The target is a phage N-6-adenine-methyltransferase from Spirabiliibacterium, possibly a single domain of it, and the binder is a nanobody.

Target sequence: MKAGKSIKLKPKDYWSTPRDVFKGIERITSLRFELDACANAQNTKCSQFITEQQNTLATEWGRNRAVFMNPPYSKPLPFVERAIRARDEEDCNVAVLLNADTSTRWFNLIAEHAQEIFFITQGRVAFLDYRTGKAIRRNNRPQLIACFYNDSHKPWLDGQVTHYIPLKELINA

Starting nanobody: EVQLVESGGGLVQAGESLRLSCAASGSIASMRIAGWYRQPPGKQREGVAAITRRGTLVYAESVKGRFAISKANAKNTVYLQMNSLRPEDTAVYYCKVIRKVKSYWGQGTQVTVSS

Co-folded model of the target and the binder:
């Protein structure tokens, strides 16, 4: 029973994913995302989304959906756990955009459970302040994309696959 | 560590059938995916058929309608029924299972289909 716990959020936790990054993630995962698991009406990348008040940790995501999540970075562990549960119990395909901090407990979960991991190299994601629409100049951290696929998506992957993708290649359309 | 032992390979004529078996040393019911790959002479290893924990079946286009994968969880065994065999099906066939995110492979069994 892990539902219902609220995470105290910081201003950085409201940073929004750039559209070109979101589209890049759809391309490399071969997914078309149906749900934005951590969003609001102003910053959502999907027509369906889950707000802070609805609490993605306590809300069902729906069965067999493609889900994008840019969770709060101040305490990522419960959100990584929720993504794994969505894959395992709801048959979802989930892509999670996170800091590339390999020394953390939540990264250990990614290493143990993700089908694909994309480390973004040669640049940092230029997150947006959803309140102003303007780019955040001070992202000091590199990002990765952790992918938790159900059994039907990319079934021929040989176990876990790790990639290094330059930011320019990710966002180039 | 999961050990896998394939059996059932051999020499057959085109149009005939073979059934491959893969016995696992651990519980196959908990494996995320179990399946068969093959390596034709001089070519790279390629996927043939897979069965997920929940029973979803995946086939390579070249074998759809001719091959059928199944598993018996109580026997920790994965099967590949190969019907209407063709010379191009000639290959070493490998069993593979995925436990969590790690792959485990068998040693392979030779299937040779003569015309």
């Amino acid at each position: 029973m892990k539902a219902g716990k609220s995470i105290k959020l910081k201003p950085k936790d409201y940073w929004s994913t750039p559209r070109d990054v979101f589209k890049g993630i759809e391309r490399i995962t071969s997914l078309r995302f149906e749900l934005d698991a951590c969003a609001n009406a102003q910053n959502t990348k999907c027509s369906q989304f889950i707000t802070e008040q609805q609490n993605t940790l306590a809300t069902e995501w729906g069965r067999n959906r493609a889900v994008f999540m840019n969770p709060p970075y101040s305490k990522p562990l419960p959100f990584v756990e929720r993504a794994i549960r969505a894959r395992d119990e709801e048959d979802c395909n989930v892509a999670v955009l996170l800091n590339a901090d390999t020394s953390t407990r939540w990264f250990n979960l990614i290493a143990e459970h993700a089908q694909e991991i994309f480390f973004i190299t040669q640049g940092r994601v230029a997150f947006l302040d959803y309140r102003t629409g303007k780019a955040i100049r001070r992202n000091n951290r590199p990002q990765l994309i952790a992918c938790f696929y159900n059994d039907s998506h990319k079934p021929w992957l040989d176990g876990q696959v790790t990639h290094y993708i330059p930011l320019k290649e990710l966002i180039n359309a | 560590e999961v050990q896998l032992v394939e059996s059932g390979g051999g020499l057959v004529q085109a149009g005939e059938s073979l059934r491959l078996s893969c016995a696992a040393s651990g519980s196959i019911a908990s494996m995320r995916i179990a399946g068969w790959y093959r390596q034709p002479p001089g070519k790279q290893r390629e996927g043939v058929a897979a069965i997920t924990r929940r029973g979803t079946l995946v086939y390579a286009e070249s074998v759809k309608g001719r091959f059928a994968i199944s598993k018996a969880n109580a026997k920790n065994t994965v099967y590949l029924q190969m019907n209407s065999l063709r010379p191009e099906d000639t290959a070493v066939y490998y069993c593979k299972v995925i436990r969590k995110v790690k792959s485990y492979w068998g040693q392979g069994t030779q299937v040779t289909v003569s015309s």

The site consists mainly of target loop residues between Y149 and Q160, joined by helix residues E112 and H113, strand residue Q115, and loop residues R63 and D91. Numbering is sequential along each chain and follows no antibody scheme. All structures and binding outcomes here are predictions, with no experimental measurements behind them.

Each variant is made from and compared with the template, the best design so far, which is initially the starting nanobody.

## Variant 1: R32K/S103R

R32K/S103R is predicted to impair binding severely. In the template, CDR1 residue R32 forms a salt bridge with target D151, while CDR3 residue S103 hydrogen-bonds to target D158 and the G159 backbone. The variant cannot be placed reliably on the target, so its contacts cannot show which edit is responsible. The template stays.

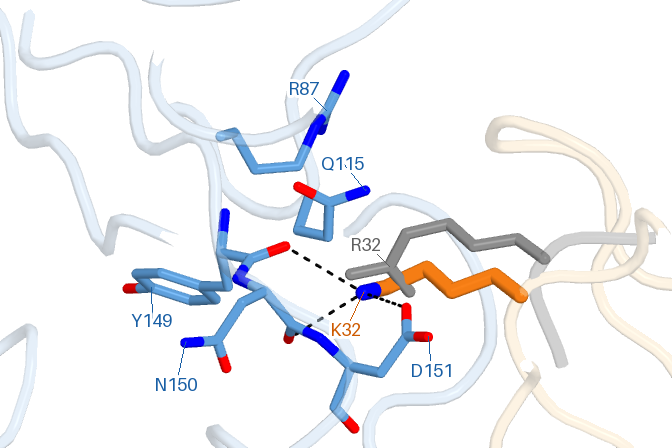
The R32K edit, with the old side chain gray, the new one orange, and target residues including R87, Y149 and D151 blue. Only one of the repeated predictions is pictured each time, with dashes for its possible hydrogen bonds; some don't hold up in repeat predictions, and the text doesn't count them.

## Variant 2: V101I/S103A

With V101I/S103A, predicted affinity rises. Like valine, I101 rests against target E112, H113 and Q160 and shares a backbone hydrogen bond with Q160. A103 gives up serine's hydrogen bonds and simply lies against target D158. Isoleucine's extra carbon may fill the space better, but neither edit can be credited alone. Both enter the template.

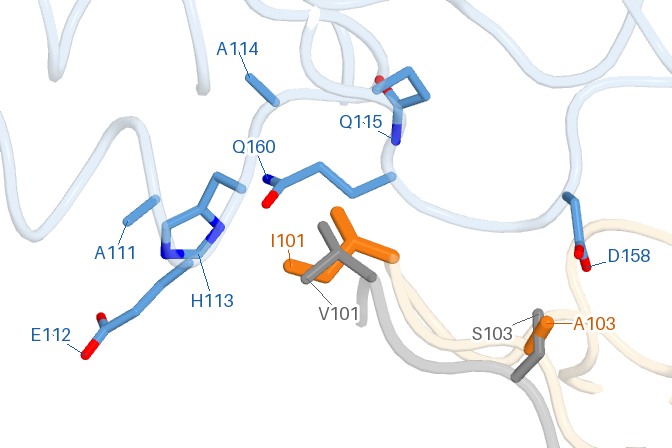
V101I/S103A with target E112, H113, D158 and Q160.

## Variant 3: T52M/R53G

Predicted affinity falls sharply with T52M/R53G. In the template's CDR2, T52 only grazes target D151, whereas R53 forms a salt bridge with it. Losing that charge or adding methionine's bulk could be costly, but the variant yields no dependable model of the complex. Neither edit is kept.

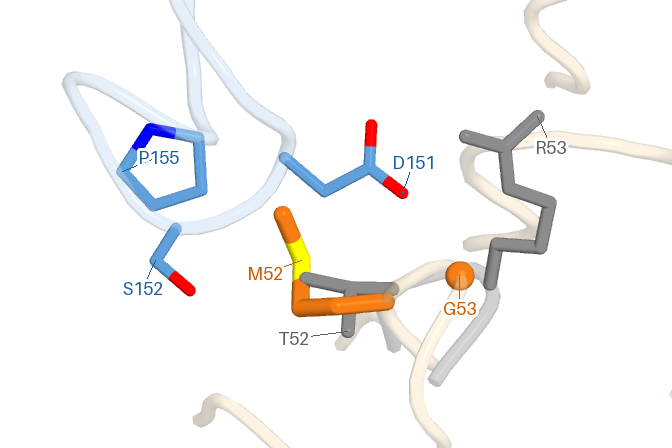
T52M/R53G beside target D151, S152 and P155.

## Variant 4: R32K

R32K alone is predicted to impair binding. Lysine preserves the salt bridge to target D151 and the packing against Q115 and D151. However, arginine's hydrogen bonds to the target backbone at N150 and H153 give way to a bond at Y149. Charge alone seems insufficient: arginine's broad guanidinium group may span backbone oxygens better than lysine's amine. R32 stays.

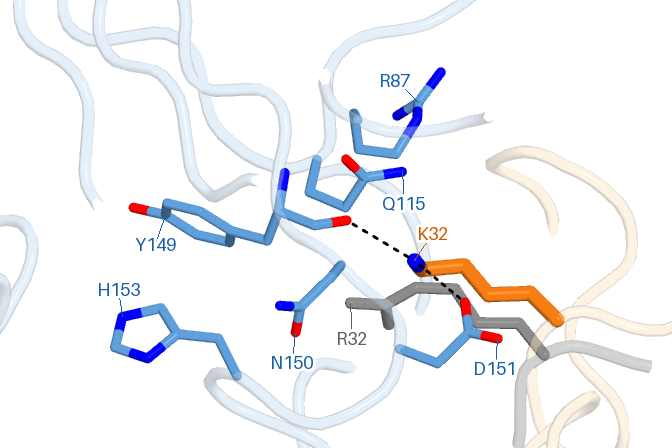
R32K among target Q115, Y149, N150, D151 and H153.

## Variant 5: R54K

R54K, in CDR2, is predicted to improve binding. Both side chains form a salt bridge with target D91, and lysine also sits near the positive charge of target R63. That would ordinarily be unfavorable, so the contacts do not explain the gain. K54 joins the template.

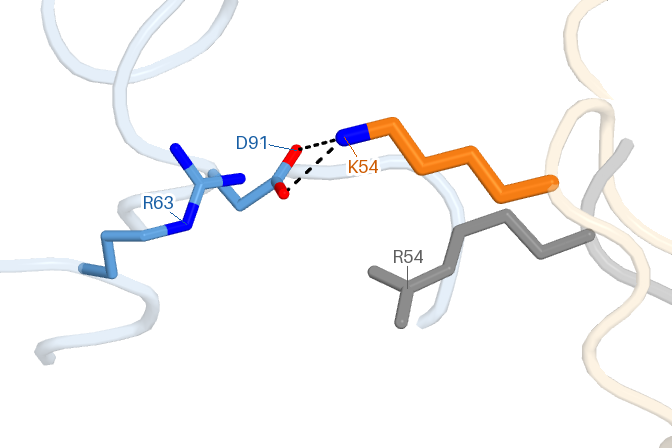
R54K with target R63 and D91.

## Variant 6: R32H

R32H brings a large fall in predicted affinity. Arginine packs against target Q115, pairs with D151 and hydrogen-bonds to the backbone of Y149 and N150; histidine merely brushes D151. Being shorter and mostly uncharged at neutral pH, it probably lacks both the reach and the attraction this position needs. The template retains R32.

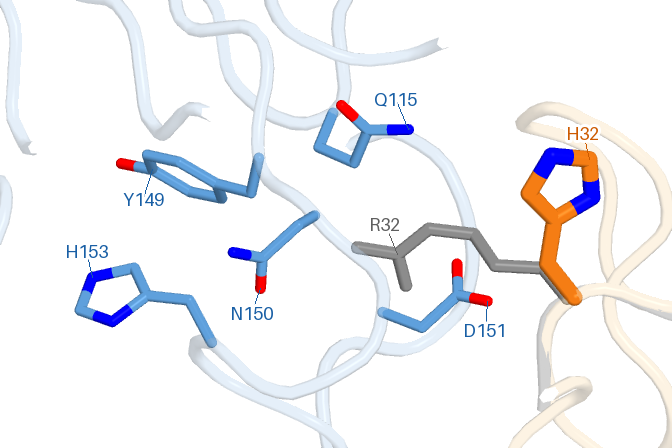
R32H near target Q115, Y149, N150 and D151.

## Variant 7: V58F

With V58F, predicted affinity rises substantially. This CDR2 valine lies against target P155 and W156, whereas phenylalanine lies against S152 and P155. Aromatic rings often stack well on proline, and the broader nonpolar face plausibly covers this stretch of loop better. F58 is carried forward.

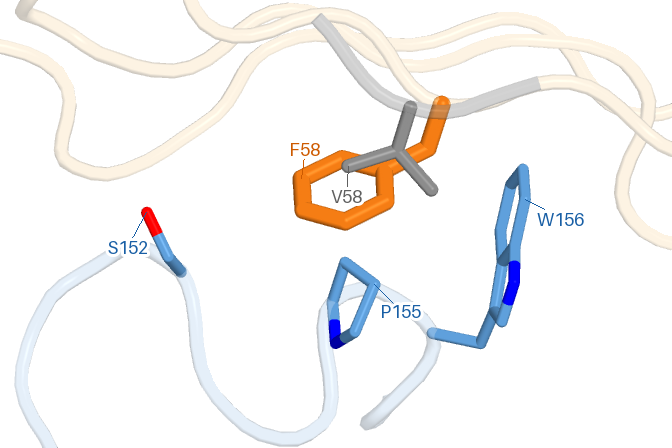
V58F alongside target S152, P155 and W156.

## Variant 8: K96R

K96R leaves predicted affinity about the same. At the base of CDR3, lysine forms a salt bridge with target D158 and a hydrogen bond to the L157 backbone. Arginine keeps both and also reaches the backbone of target P155. An added hydrogen bond need not help, perhaps because it replaces one to water. The template keeps K96.

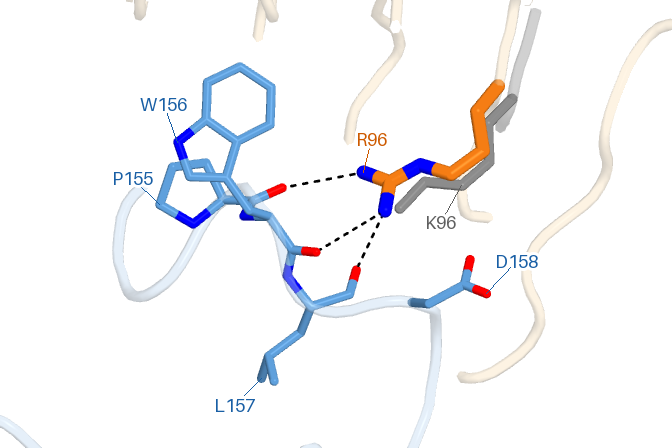
K96R with target P155, L157 and D158.

## Variant 9: I28L/K96R

The pair I28L/K96R makes no appreciable difference to predicted binding. Neither isoleucine nor leucine at CDR1 position 28 touches the target consistently, and R96 repeats its contacts from the previous variant. This fits a conservative edit outside the interface added to a neutral one. Neither is adopted.

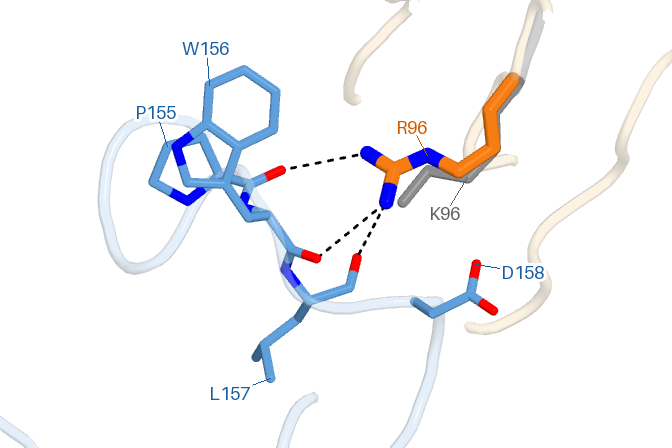
The K96R edit of this pair, near target P155, L157 and D158.

## Variant 10: K100H

Predicted affinity holds roughly steady with K100H. The CDR3 lysine has only a glancing contact with target Q115, while histidine leans on target H113 and hydrogen-bonds to the E112 backbone. These contacts may be offset by losing a positive charge near an acidic surface. K100 remains.

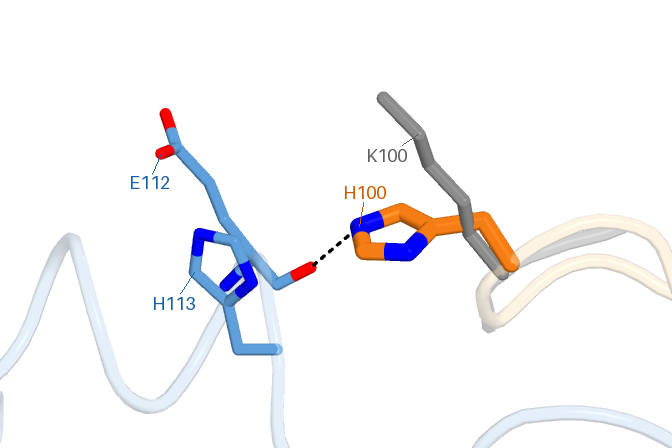
K100H beside target E112 and H113.

## Variant 11: R32Y/I33R

R32Y/I33R is predicted to impair binding. Y32 packs against target N150 and D151 but loses arginine's salt bridge and backbone hydrogen bond. R33 keeps isoleucine's contact with target P155 and adds hydrogen bonds to the D151 and P155 backbone. Elsewhere, binder K54 gains a backbone hydrogen bond to D151, while target D158 loses its packing with binder A103 and its hydrogen bond from W105. The new bonds apparently fail to repay the losses, and both edits are dropped.

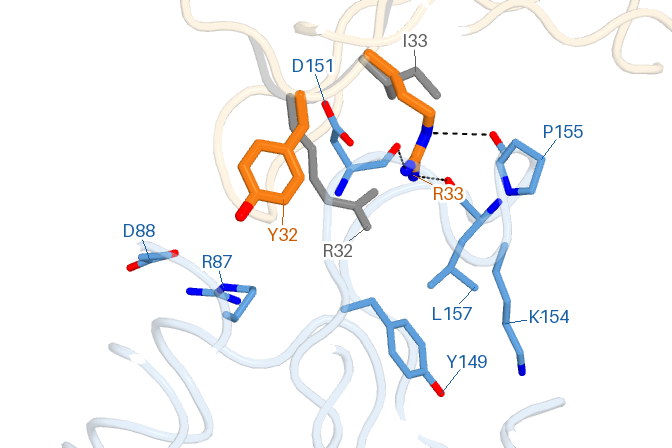
R32Y/I33R among target Y149, D151, K154 and P155.

## Variant 12: I101H

With I101H, predicted affinity falls steeply. Histidine retains the backbone pairing with target Q160 and adds a hydrogen bond to the E112 backbone, but no longer packs against H113. Binder R32 also loses its contacts with target Q115 and N150 and sits near positively charged R87. A polar ring may fit poorly here and unsettle the neighboring interface. I101 stays.

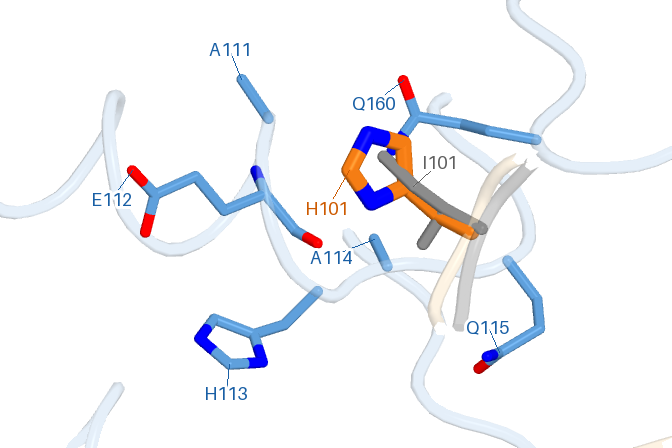
I101H with target E112, H113, Q115 and Q160.

## Variant 13: K96G/I101F

K96G/I101F is predicted to impair binding greatly, and no trustworthy bound arrangement emerges. Glycine removes the side chain that engages target L157 and D158, while phenylalanine may be too bulky for isoleucine's place against E112, H113 and Q160. Either could be responsible. The template is unchanged.

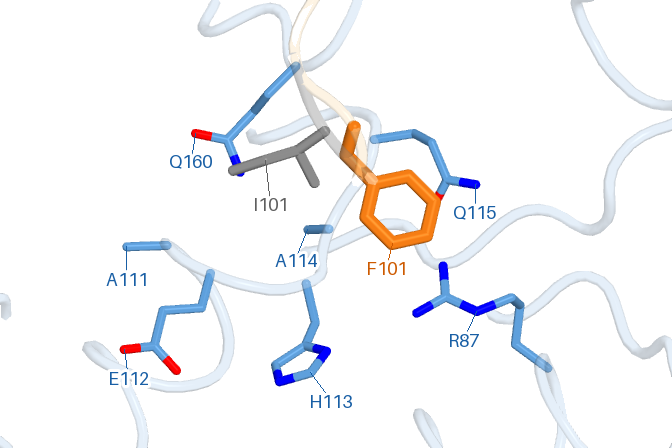
The I101F edit near target E112, H113 and Q160.

## Variant 14: F58H/I101V

Predicted affinity falls markedly for F58H/I101V. H58 still meets target S152 and P155 and adds W156, while V101 has the same partners as isoleucine, so the contacts alone do not explain the loss. Both edits reduce nonpolar surface, which may weaken packing against the same neighbors. Neither is retained.

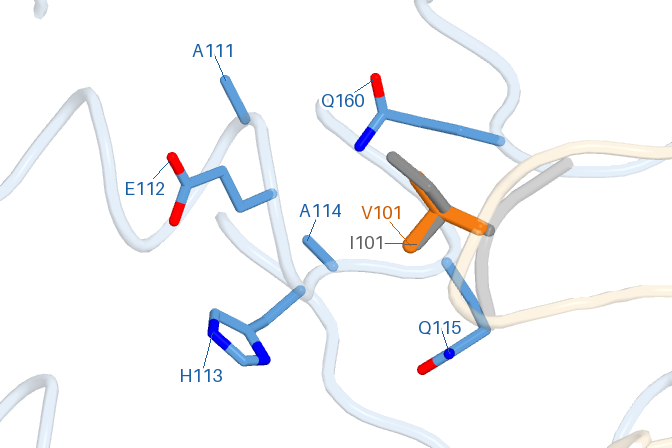
The I101V edit beside target E112, H113 and Q160.

## Variant 15: A50K/K96Y

A50K/K96Y is predicted to impair binding heavily. Binder A50 sits against target W156; lysine keeps that contact, engages P155 and forms a salt bridge with D158. Y96 packs against and hydrogen-bonds to D158, but lacks the former salt bridge and the bond to L157. Meanwhile, binder R32 loses its packing on target Q115 and D151 and its bond to N150. The larger side chains may shift the nanobody at R32's expense, and both are discarded.

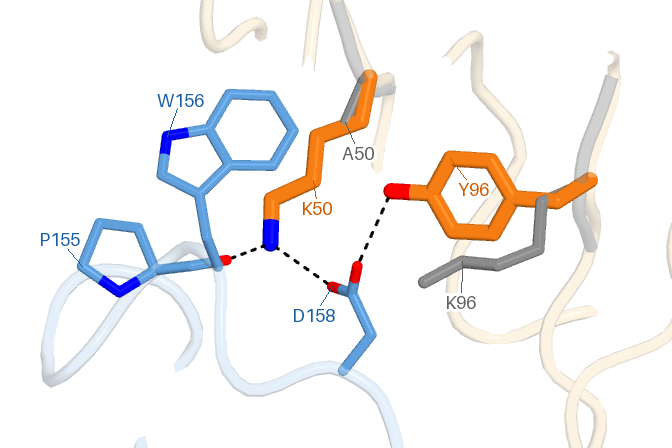
A50K/K96Y with target P155, W156 and D158, the old binder superimposed on the new pose.

## What the target wants

The best design is the template established by variant 7. It carries R54K/V58F/V101I/S103A, has a confidently modelled interface, and is predicted to bind far better than the starting nanobody.

Final nanobody: EVQLVESGGGLVQAGESLRLSCAASGSIASMRIAGWYRQPPGKQREGVAAITRKGTLFYAESVKGRFAISKANAKNTVYLQMNSLRPEDTAVYYCKVIRKIKAYWGQGTQVTVSS

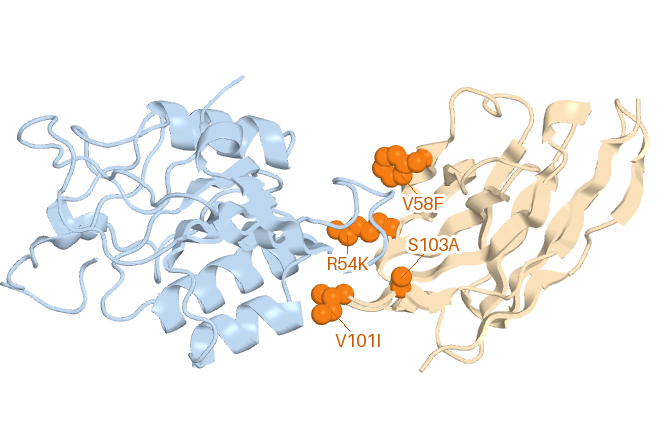
The whole final complex, with the target pale blue, the binder pale orange, and side chains that differ from the start as orange spheres.

The predictions favor positive side chains facing the target's aspartates. Binder position 32 does best with arginine, which combines a salt bridge to D151 with hydrogen bonding to the target backbone. Binder R53 also pairs with D151, although it is never edited alone. Lysine is preferred at position 54, opposite target D91, while either lysine or arginine serves at 96, opposite D158.

Around these charges, the predictions favor nonpolar packing: phenylalanine at 58 against target S152 and P155, and isoleucine at 101 against E112, H113 and Q160, accompanied by alanine at 103. Binder Y37 and A50 cover target W156, and W105 meets D158.

They disfavor replacing R32, putting histidine at 101, and the combinations that strip the charge from 53 or 96. Extra hydrogen bonds are no assurance of higher predicted affinity, especially when R32's contacts suffer in exchange.